The target was a Zn-ribbon motif protein.

Target sequence: MAKPNKKGPSRTVDVFCAKCKAQLFKYRKGGKGALIKCFKERIVEDNTKIPCTCPECGQIFARDTLVRGAPAFKMVGGKVTFK

Starting nanobody, numbered sequentially along its chain: EVQLVESGGGLVQPGGSLRLSCAASGRTSSIILMAWYRQAPGKGRELVALIDTSGRTLYADSVKGRFTISRDNAKNTLYLQMNSLRPEDTAVYYCVAQADSPYSSKSSYAELVDYWGQGTLVTVSS

Predicted complex (target, then binder):
Amino acid sequence: MAKPNKKGPSRTVDVFCAKCKAQLFKYRKGGKGALIKCFKERIVEDNTKIPCTCPECGQIFARDTLVRGAPAFKMVGGKVTFK
Amino acid sequence: EVQLVESGGGLVQPGGSLRLSCAASGRTSSIILMAWYRQAPGKGRELVALIDTSGRTLYADSVKGRFTISRDNAKNTLYLQMNSLRPEDTAVYYCVAQADSPYSSKSSYAELVDYWGQGTLVTVSS
């Protein structure tokens, strides 16, 4: 598992529920690949109320965890999209 | 390590009410979220309602204003009060739980729901 990018995020992506297309949060993405994990410190404009749960349809899309000691959501493939 | 047993399903007329119960046993202190899912014949499972340990709730749009989820933490029991029932509410209703998981394998972890009950059938028909 990777540490957070020390240079900080290069861009902000919008993250959506794959089921109902509601916007879940904005994320300051440090790399070019898939969203495997989202560090909580990089989440911007969080629309969720119950952690890891779509506020519109209730789809659970991640687990609340630690990645190398840092608080993060471990994302589940197929439950979110981003652009 | 957590067992979930549903009860309260049955046959009811449109407009009627039912209350489902789900008794949780085992390592219940690890539970961080409980929910009701349902599965109609020939359809996939869908969320009905969920509740976390702080009492925050979320409902599917199709049941808002008609169903109420609640939890009695002292009794480790989850409830679903179902009012104004409609034929489209006919389904097997499952009690589910997510744990803060030292027990997850990667496959269980990726599934996001750690425990499922056996289900209780609700039939809404005249």

Every structure and every effect on binding described here was predicted by computation, and none was measured.

## Design 1: p.Leu50Gly/p.Gln98Ile/p.Leu112Ile

Combining p.Leu50Gly in CDR2 with p.Gln98Ile/p.Leu112Ile in CDR3 gave a far better predicted binder. The binder's Leu50 had rested against target Ile50, Thr53 and Gly58, whereas glycine only grazed Ile50. Ile98 settled against target Ile60, and Ile112 kept the leucine's contacts with target Ile60, Arg63 and Val76 while giving up Phe61 and Ala62.

The nanobody also shifted, bringing its Ile32 against target Ile60 and Arg63 and its Leu33 against target Ile50, while its Asp114 lost a salt bridge to Arg63. Removing bulk may have allowed a better fit, but this design alone could not apportion the credit. All three mutations were carried forward.

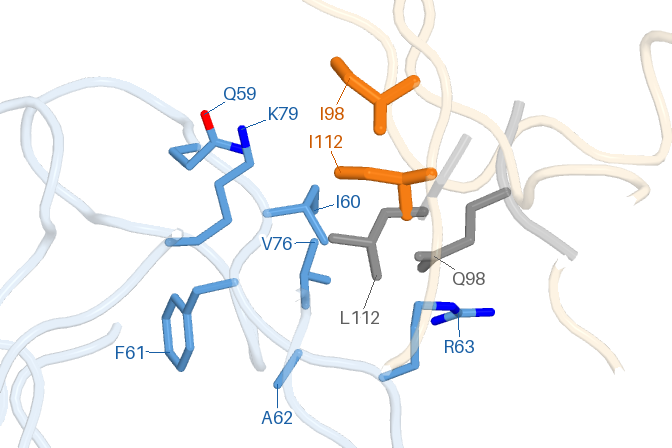
Mutations p.Leu112Ile and p.Gln98Ile are shown near target Ile60, Arg63 and Val76, with old side chains gray, new ones orange and target residues blue. Dashes in these pictures mark polar contacts in a single prediction; the description keeps to bonds found in a majority of the models.

## Design 2: p.Ser108Gly

In CDR3, p.Ser108Gly was predicted to be harmless but brought no gain, so serine stayed. Both residues only brushed target Ile36, Lys37 and Lys74. Nearby, binder Ser107 lost a backbone hydrogen bond to Lys74 and binder Ala110 lost contact with target Val76, at no evident cost.

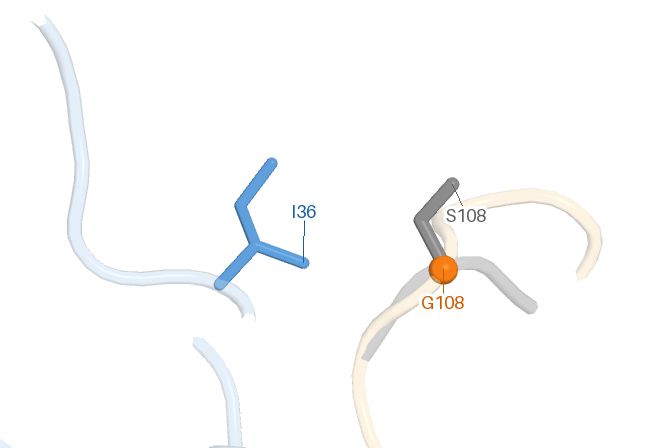
Mutation p.Ser108Gly is shown beside target Ile36.

## Design 3: p.Gly50Arg/p.Ile51Glu/p.Ser108Gln

The calculation strongly disfavored p.Gly50Arg/p.Ile51Glu/p.Ser108Gln. All three original residues had touched the target only lightly, yet the variant could not be placed reliably. Arginine may have needed more room than binder position 50 offered, although either accompanying mutation could have contributed.

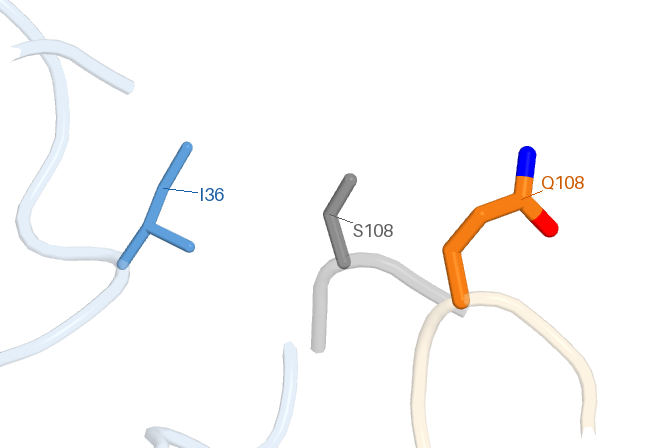
Mutation p.Ser108Gln is shown near target Ile36, with the variant laid onto the earlier pose.

## Design 4: p.Ile98Gln

Restoring glutamine with p.Ile98Gln was predicted to be helpful, and this became the best design so far. Like isoleucine, Gln98 lay against target Ile60, but it also formed hydrogen bonds to target Gln59 and the backbone of Gly58 and Ile60. Its amide probably satisfied polar groups that a hydrocarbon could not, suggesting that design 1 had advanced despite its mutation here.

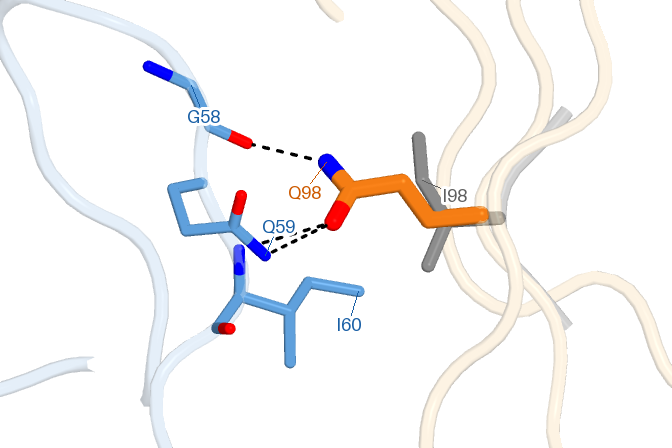
Mutation p.Ile98Gln is shown with target Gly58, Gln59 and Ile60.

## Design 5: p.Ile112Leu

The reversion p.Ile112Leu produced a far poorer predicted binder. Ile112 had nestled against target Ile60, Arg63 and Val76, and with leucine no dependable binding arrangement emerged. The two side chains have the same size but branch at different carbons, so shape appeared to matter. This supported a role for Ile112 in the gain of design 1.

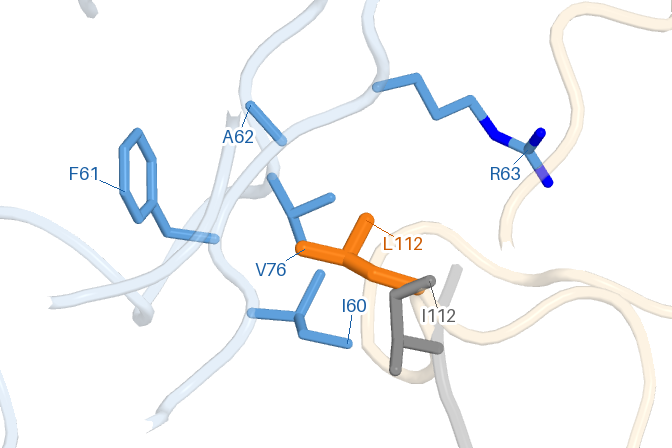
Mutation p.Ile112Leu is shown among target Ile60, Phe61, Ala62, Arg63 and Val76.

## Design 6: p.Ser108Thr

The calculation neither favored nor disfavored p.Ser108Thr, and it was not kept. Threonine still skimmed target Ile36 and Lys74, though no longer Lys37. Its extra methyl group apparently had little to engage.

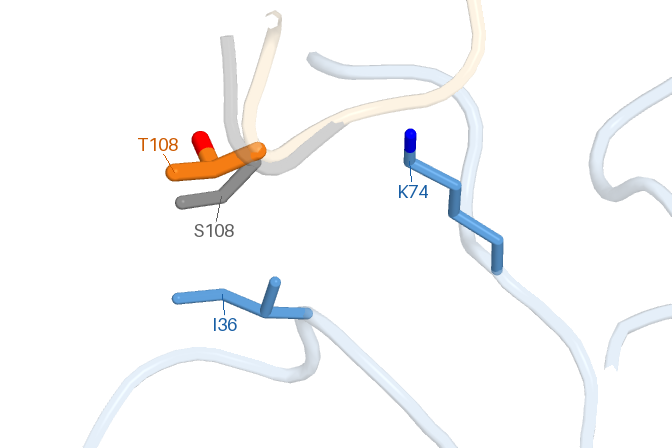
Mutation p.Ser108Thr is shown beside target Ile36 and Lys74.

## Design 7: p.Ile32Asp

In CDR1, p.Ile32Asp was predicted to be very harmful. Isoleucine had leaned on target Ile60 and Arg63, whereas the variant had no convincing placement. An acid might seem a good partner for arginine, but losing nonpolar contact and putting a charge beside Ile60 probably outweighed any attraction.

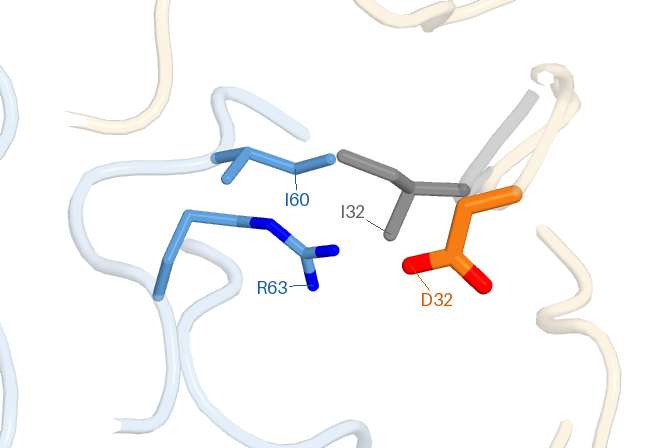
Mutation p.Ile32Asp is overlaid on the earlier pose near target Ile60 and Arg63.

## Design 8: p.Leu58Phe

The CDR2 mutation p.Leu58Phe made a much poorer predicted binder. Leucine had contacted target Ile50, and phenylalanine kept that contact while reaching target Thr53 and Gly58. These contacts did not explain the decline, but they showed that touching more of the target need not improve a prediction.

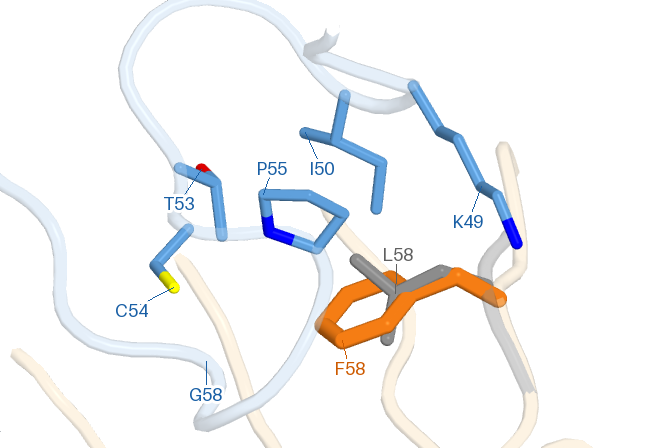
Mutation p.Leu58Phe is shown with target Ile50, Thr53, Pro55 and Gly58.

## Design 9: p.Ile32Leu/p.Gln98Asp/p.Ser108Gly

Together, p.Ile32Leu/p.Gln98Asp/p.Ser108Gly were heavily disfavored, and no reliable complex was obtained. Because p.Ser108Gly alone had been tolerated, suspicion fell on the other two. Leucine may have fitted poorly against target Ile60 and Arg63, or the shorter, charged aspartate may have failed to replace glutamine's hydrogen bonds.

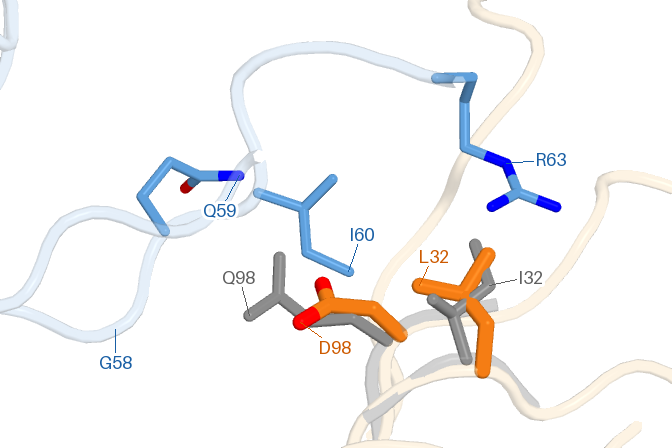
Mutations p.Gln98Asp and p.Ile32Leu are overlaid on the earlier pose near target Gly58, Gln59, Ile60 and Arg63.

## Design 10: p.Leu58Trp

With p.Leu58Trp, the nanobody was a far poorer predicted binder. Tryptophan reached target Thr53 as well as Ile50, and binder Arg56 gained contact with Ile50. However, binder Leu33 and Leu47 lost their contacts with target Ile50 and Gly58, respectively. Taken with design 8, this suggested that an aromatic ring fitted this position less well than leucine.

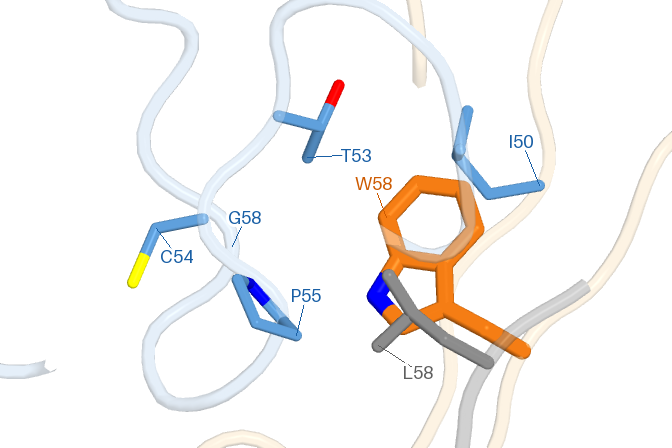
Mutation p.Leu58Trp is shown with target Ile50, Thr53, Pro55 and Gly58.

## Design 11: p.Tyr109Asn

The CDR3 mutation p.Tyr109Asn was predicted to be roughly neutral and was not retained. Tyrosine had spread across target Ile36, Met75, Val76 and Gly77. Asparagine stayed against Gly77 and formed a hydrogen bond to the Met75 backbone, perhaps compensating for the lost ring. In the binder's framework, Tyr37 met target Cys57 while Leu47 left target Gly58.

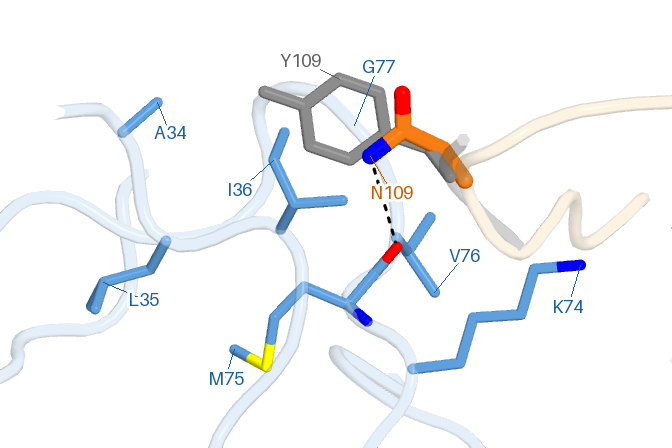
Mutation p.Tyr109Asn is shown among target Ile36, Met75, Val76 and Gly77.

## Design 12: p.Asp100Leu

The calculation strongly disfavored p.Asp100Leu in CDR3. Aspartate had formed a salt bridge with target Arg63, and the leucine variant could not be positioned with confidence. A nonpolar side chain cannot supply that charge pairing, which was the likely cause.

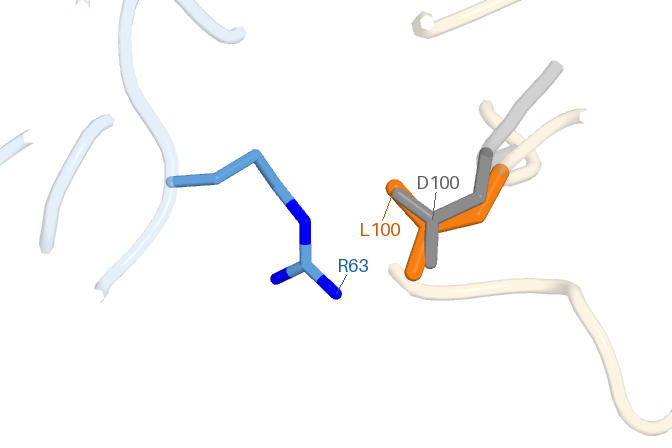
Mutation p.Asp100Leu is overlaid on the earlier pose beside target Arg63.

## Design 13: p.Ile112Glu

Introducing p.Ile112Glu was predicted to be very harmful and left the binding arrangement uncertain. Although target Arg63 was close, isoleucine had also covered the nonpolar target residues Ile60 and Val76. As at binder position 32, burying an acid against such a surface was probably costly.

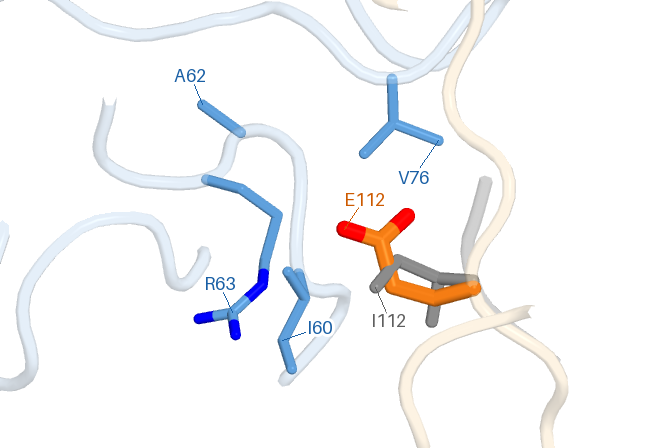
Mutation p.Ile112Glu is overlaid on the earlier pose near target Ile60, Arg63 and Val76.

## Design 14: p.Gly50Asp

Mutation p.Gly50Asp yielded a much poorer predicted binder, with no trustworthy placement. Glycine had made only glancing contact with target Ile50, so its value may have lain in the space it left. Aspartate added both bulk and charge, and their effects could not be separated.

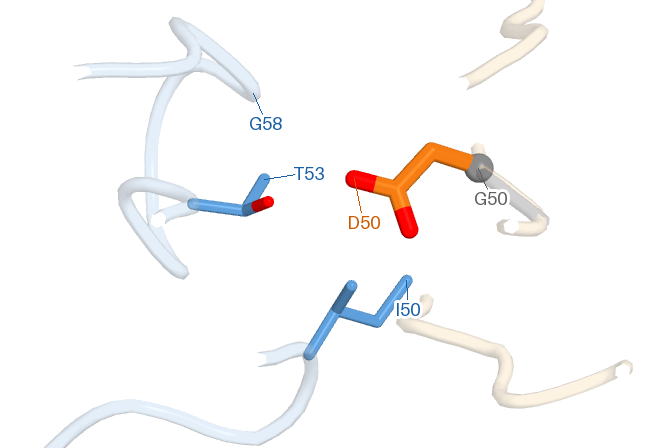
Mutation p.Gly50Asp is overlaid on the earlier pose near target Ile50, Thr53 and Gly58.

## Design 15: p.Gln98Tyr

Mutation p.Gln98Tyr was predicted to be harmless but no improvement, so glutamine remained. Tyrosine stayed against target Ile60 without glutamine's hydrogen bonds. Binder Ile112 lost contact with Ile60, while binder Tyr37 gained contact with target Cys57. The broad ring may have offset the missing bonds in a way that isoleucine had not.

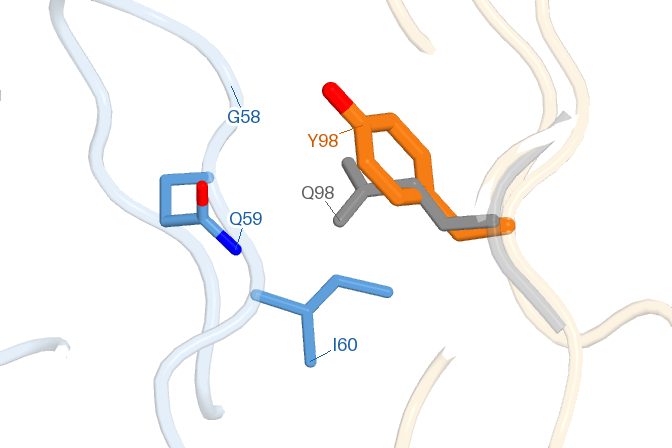
Mutation p.Gln98Tyr is shown with target Gly58, Gln59 and Ile60.

## Design 16: p.Ile51Thr

In CDR2, p.Ile51Thr was favored by the calculation, and the variant became the best design so far. Both side chains scarcely reached target Ile50, so direct contact did not explain the gain. Binder Arg56 came to rest on target Ile50 while binder Leu47 left target Gly58, which suggested a small adjustment around the loop.

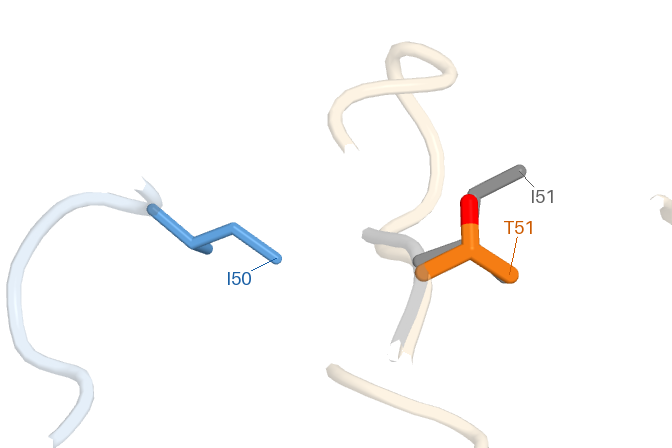
Mutation p.Ile51Thr is shown beside target Ile50.

## Design 17: p.Asp52Tyr

The neighboring mutation p.Asp52Tyr gave a far poorer predicted binder. Tyrosine lay against target Ile50 as aspartate had, but binder Leu33 lost its contacts with target Ile50 and Thr53. The larger side chain may have crowded this CDR1 residue away from the surface.

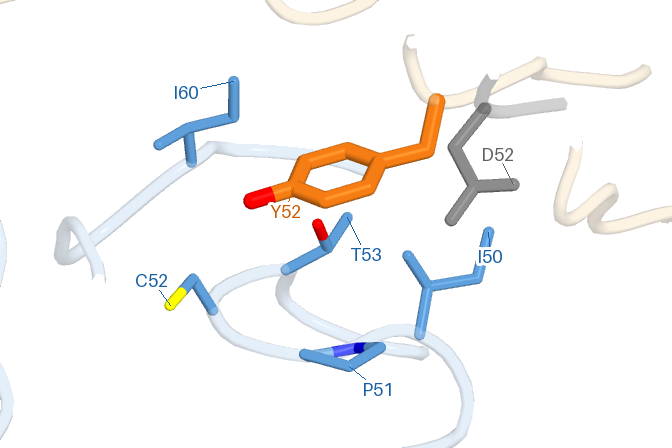
Mutation p.Asp52Tyr is shown with target Ile50, Pro51, Thr53 and Ile60.

## Design 18: p.Arg56Pro/p.Asp100Glu/p.Ile112Leu

The combination p.Arg56Pro/p.Asp100Glu/p.Ile112Leu was predicted to be very harmful, and no credible complex resulted. It removed an arginine that had lain along target Ile50 and Pro51, lengthened the acid paired with target Arg63, and repeated the mutation of design 5. That repeat could have been enough by itself, so the other two could not be judged.

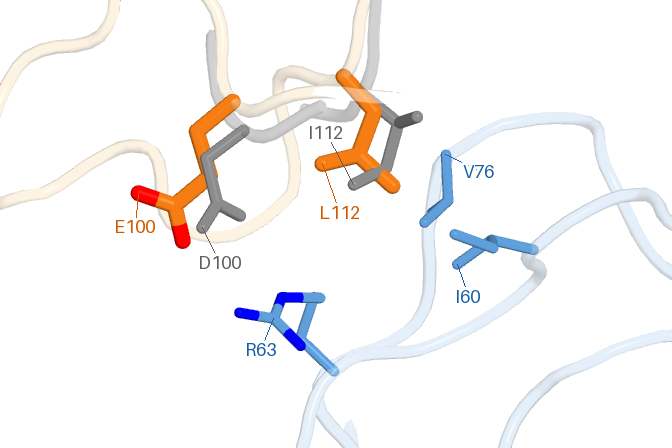
Mutations p.Ile112Leu and p.Asp100Glu are overlaid on the earlier pose near target Ile60, Arg63 and Val76.

## What the predictions favored

Design 16 was the best overall and a far better predicted binder than the start. It carried p.Leu50Gly/p.Ile51Thr/p.Leu112Ile, and its interface was modelled with confidence.

Final sequence: EVQLVESGGGLVQPGGSLRLSCAASGRTSSIILMAWYRQAPGKGRELVAGTDTSGRTLYADSVKGRFTISRDNAKNTLYLQMNSLRPEDTAVYYCVAQADSPYSSKSSYAEIVDYWGQGTLVTVSS

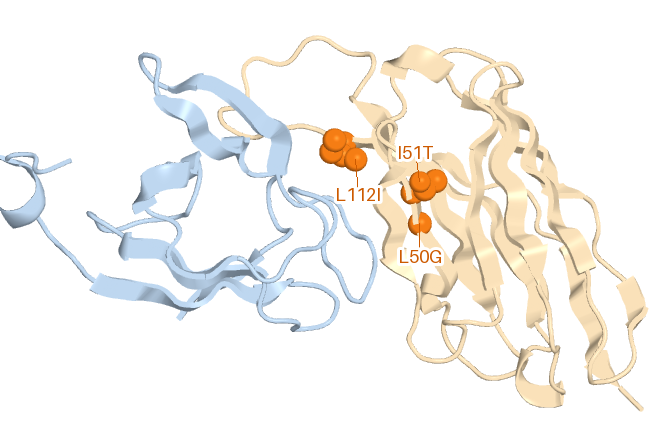
The whole final complex is shown with the target pale blue, the binder pale orange and the side chains that differ from the start as orange spheres.

Around target Ile60, Arg63 and Val76, the predictions favored well-shaped nonpolar side chains with polar partners alongside. On the binder, this meant isoleucine at 32 and 112, aspartate at 100 to pair with Arg63, and glutamine at 98 to bond with the target backbone, although tyrosine served about equally there. Binder Tyr109 and Ala110 extended the interface along target Met75 and Val76. This stretch was more forgiving, accepting asparagine at binder position 109 and glycine or threonine at 108.

Target Ile50 formed a second center, surrounded by binder Leu33, Asp52, Arg56 and Leu58, with framework Tyr37 and Leu47 meeting target Cys57 nearby. Here the predictions favored a binder with glycine at 50 and threonine at 51, even though neither made much direct contact.

The binder changes to avoid, according to the calculation, were aromatic rings at 52 or 58, acids at 32, 50 or 112, a nonpolar replacement for Asp100, and even the seemingly conservative exchange of Ile112 for leucine.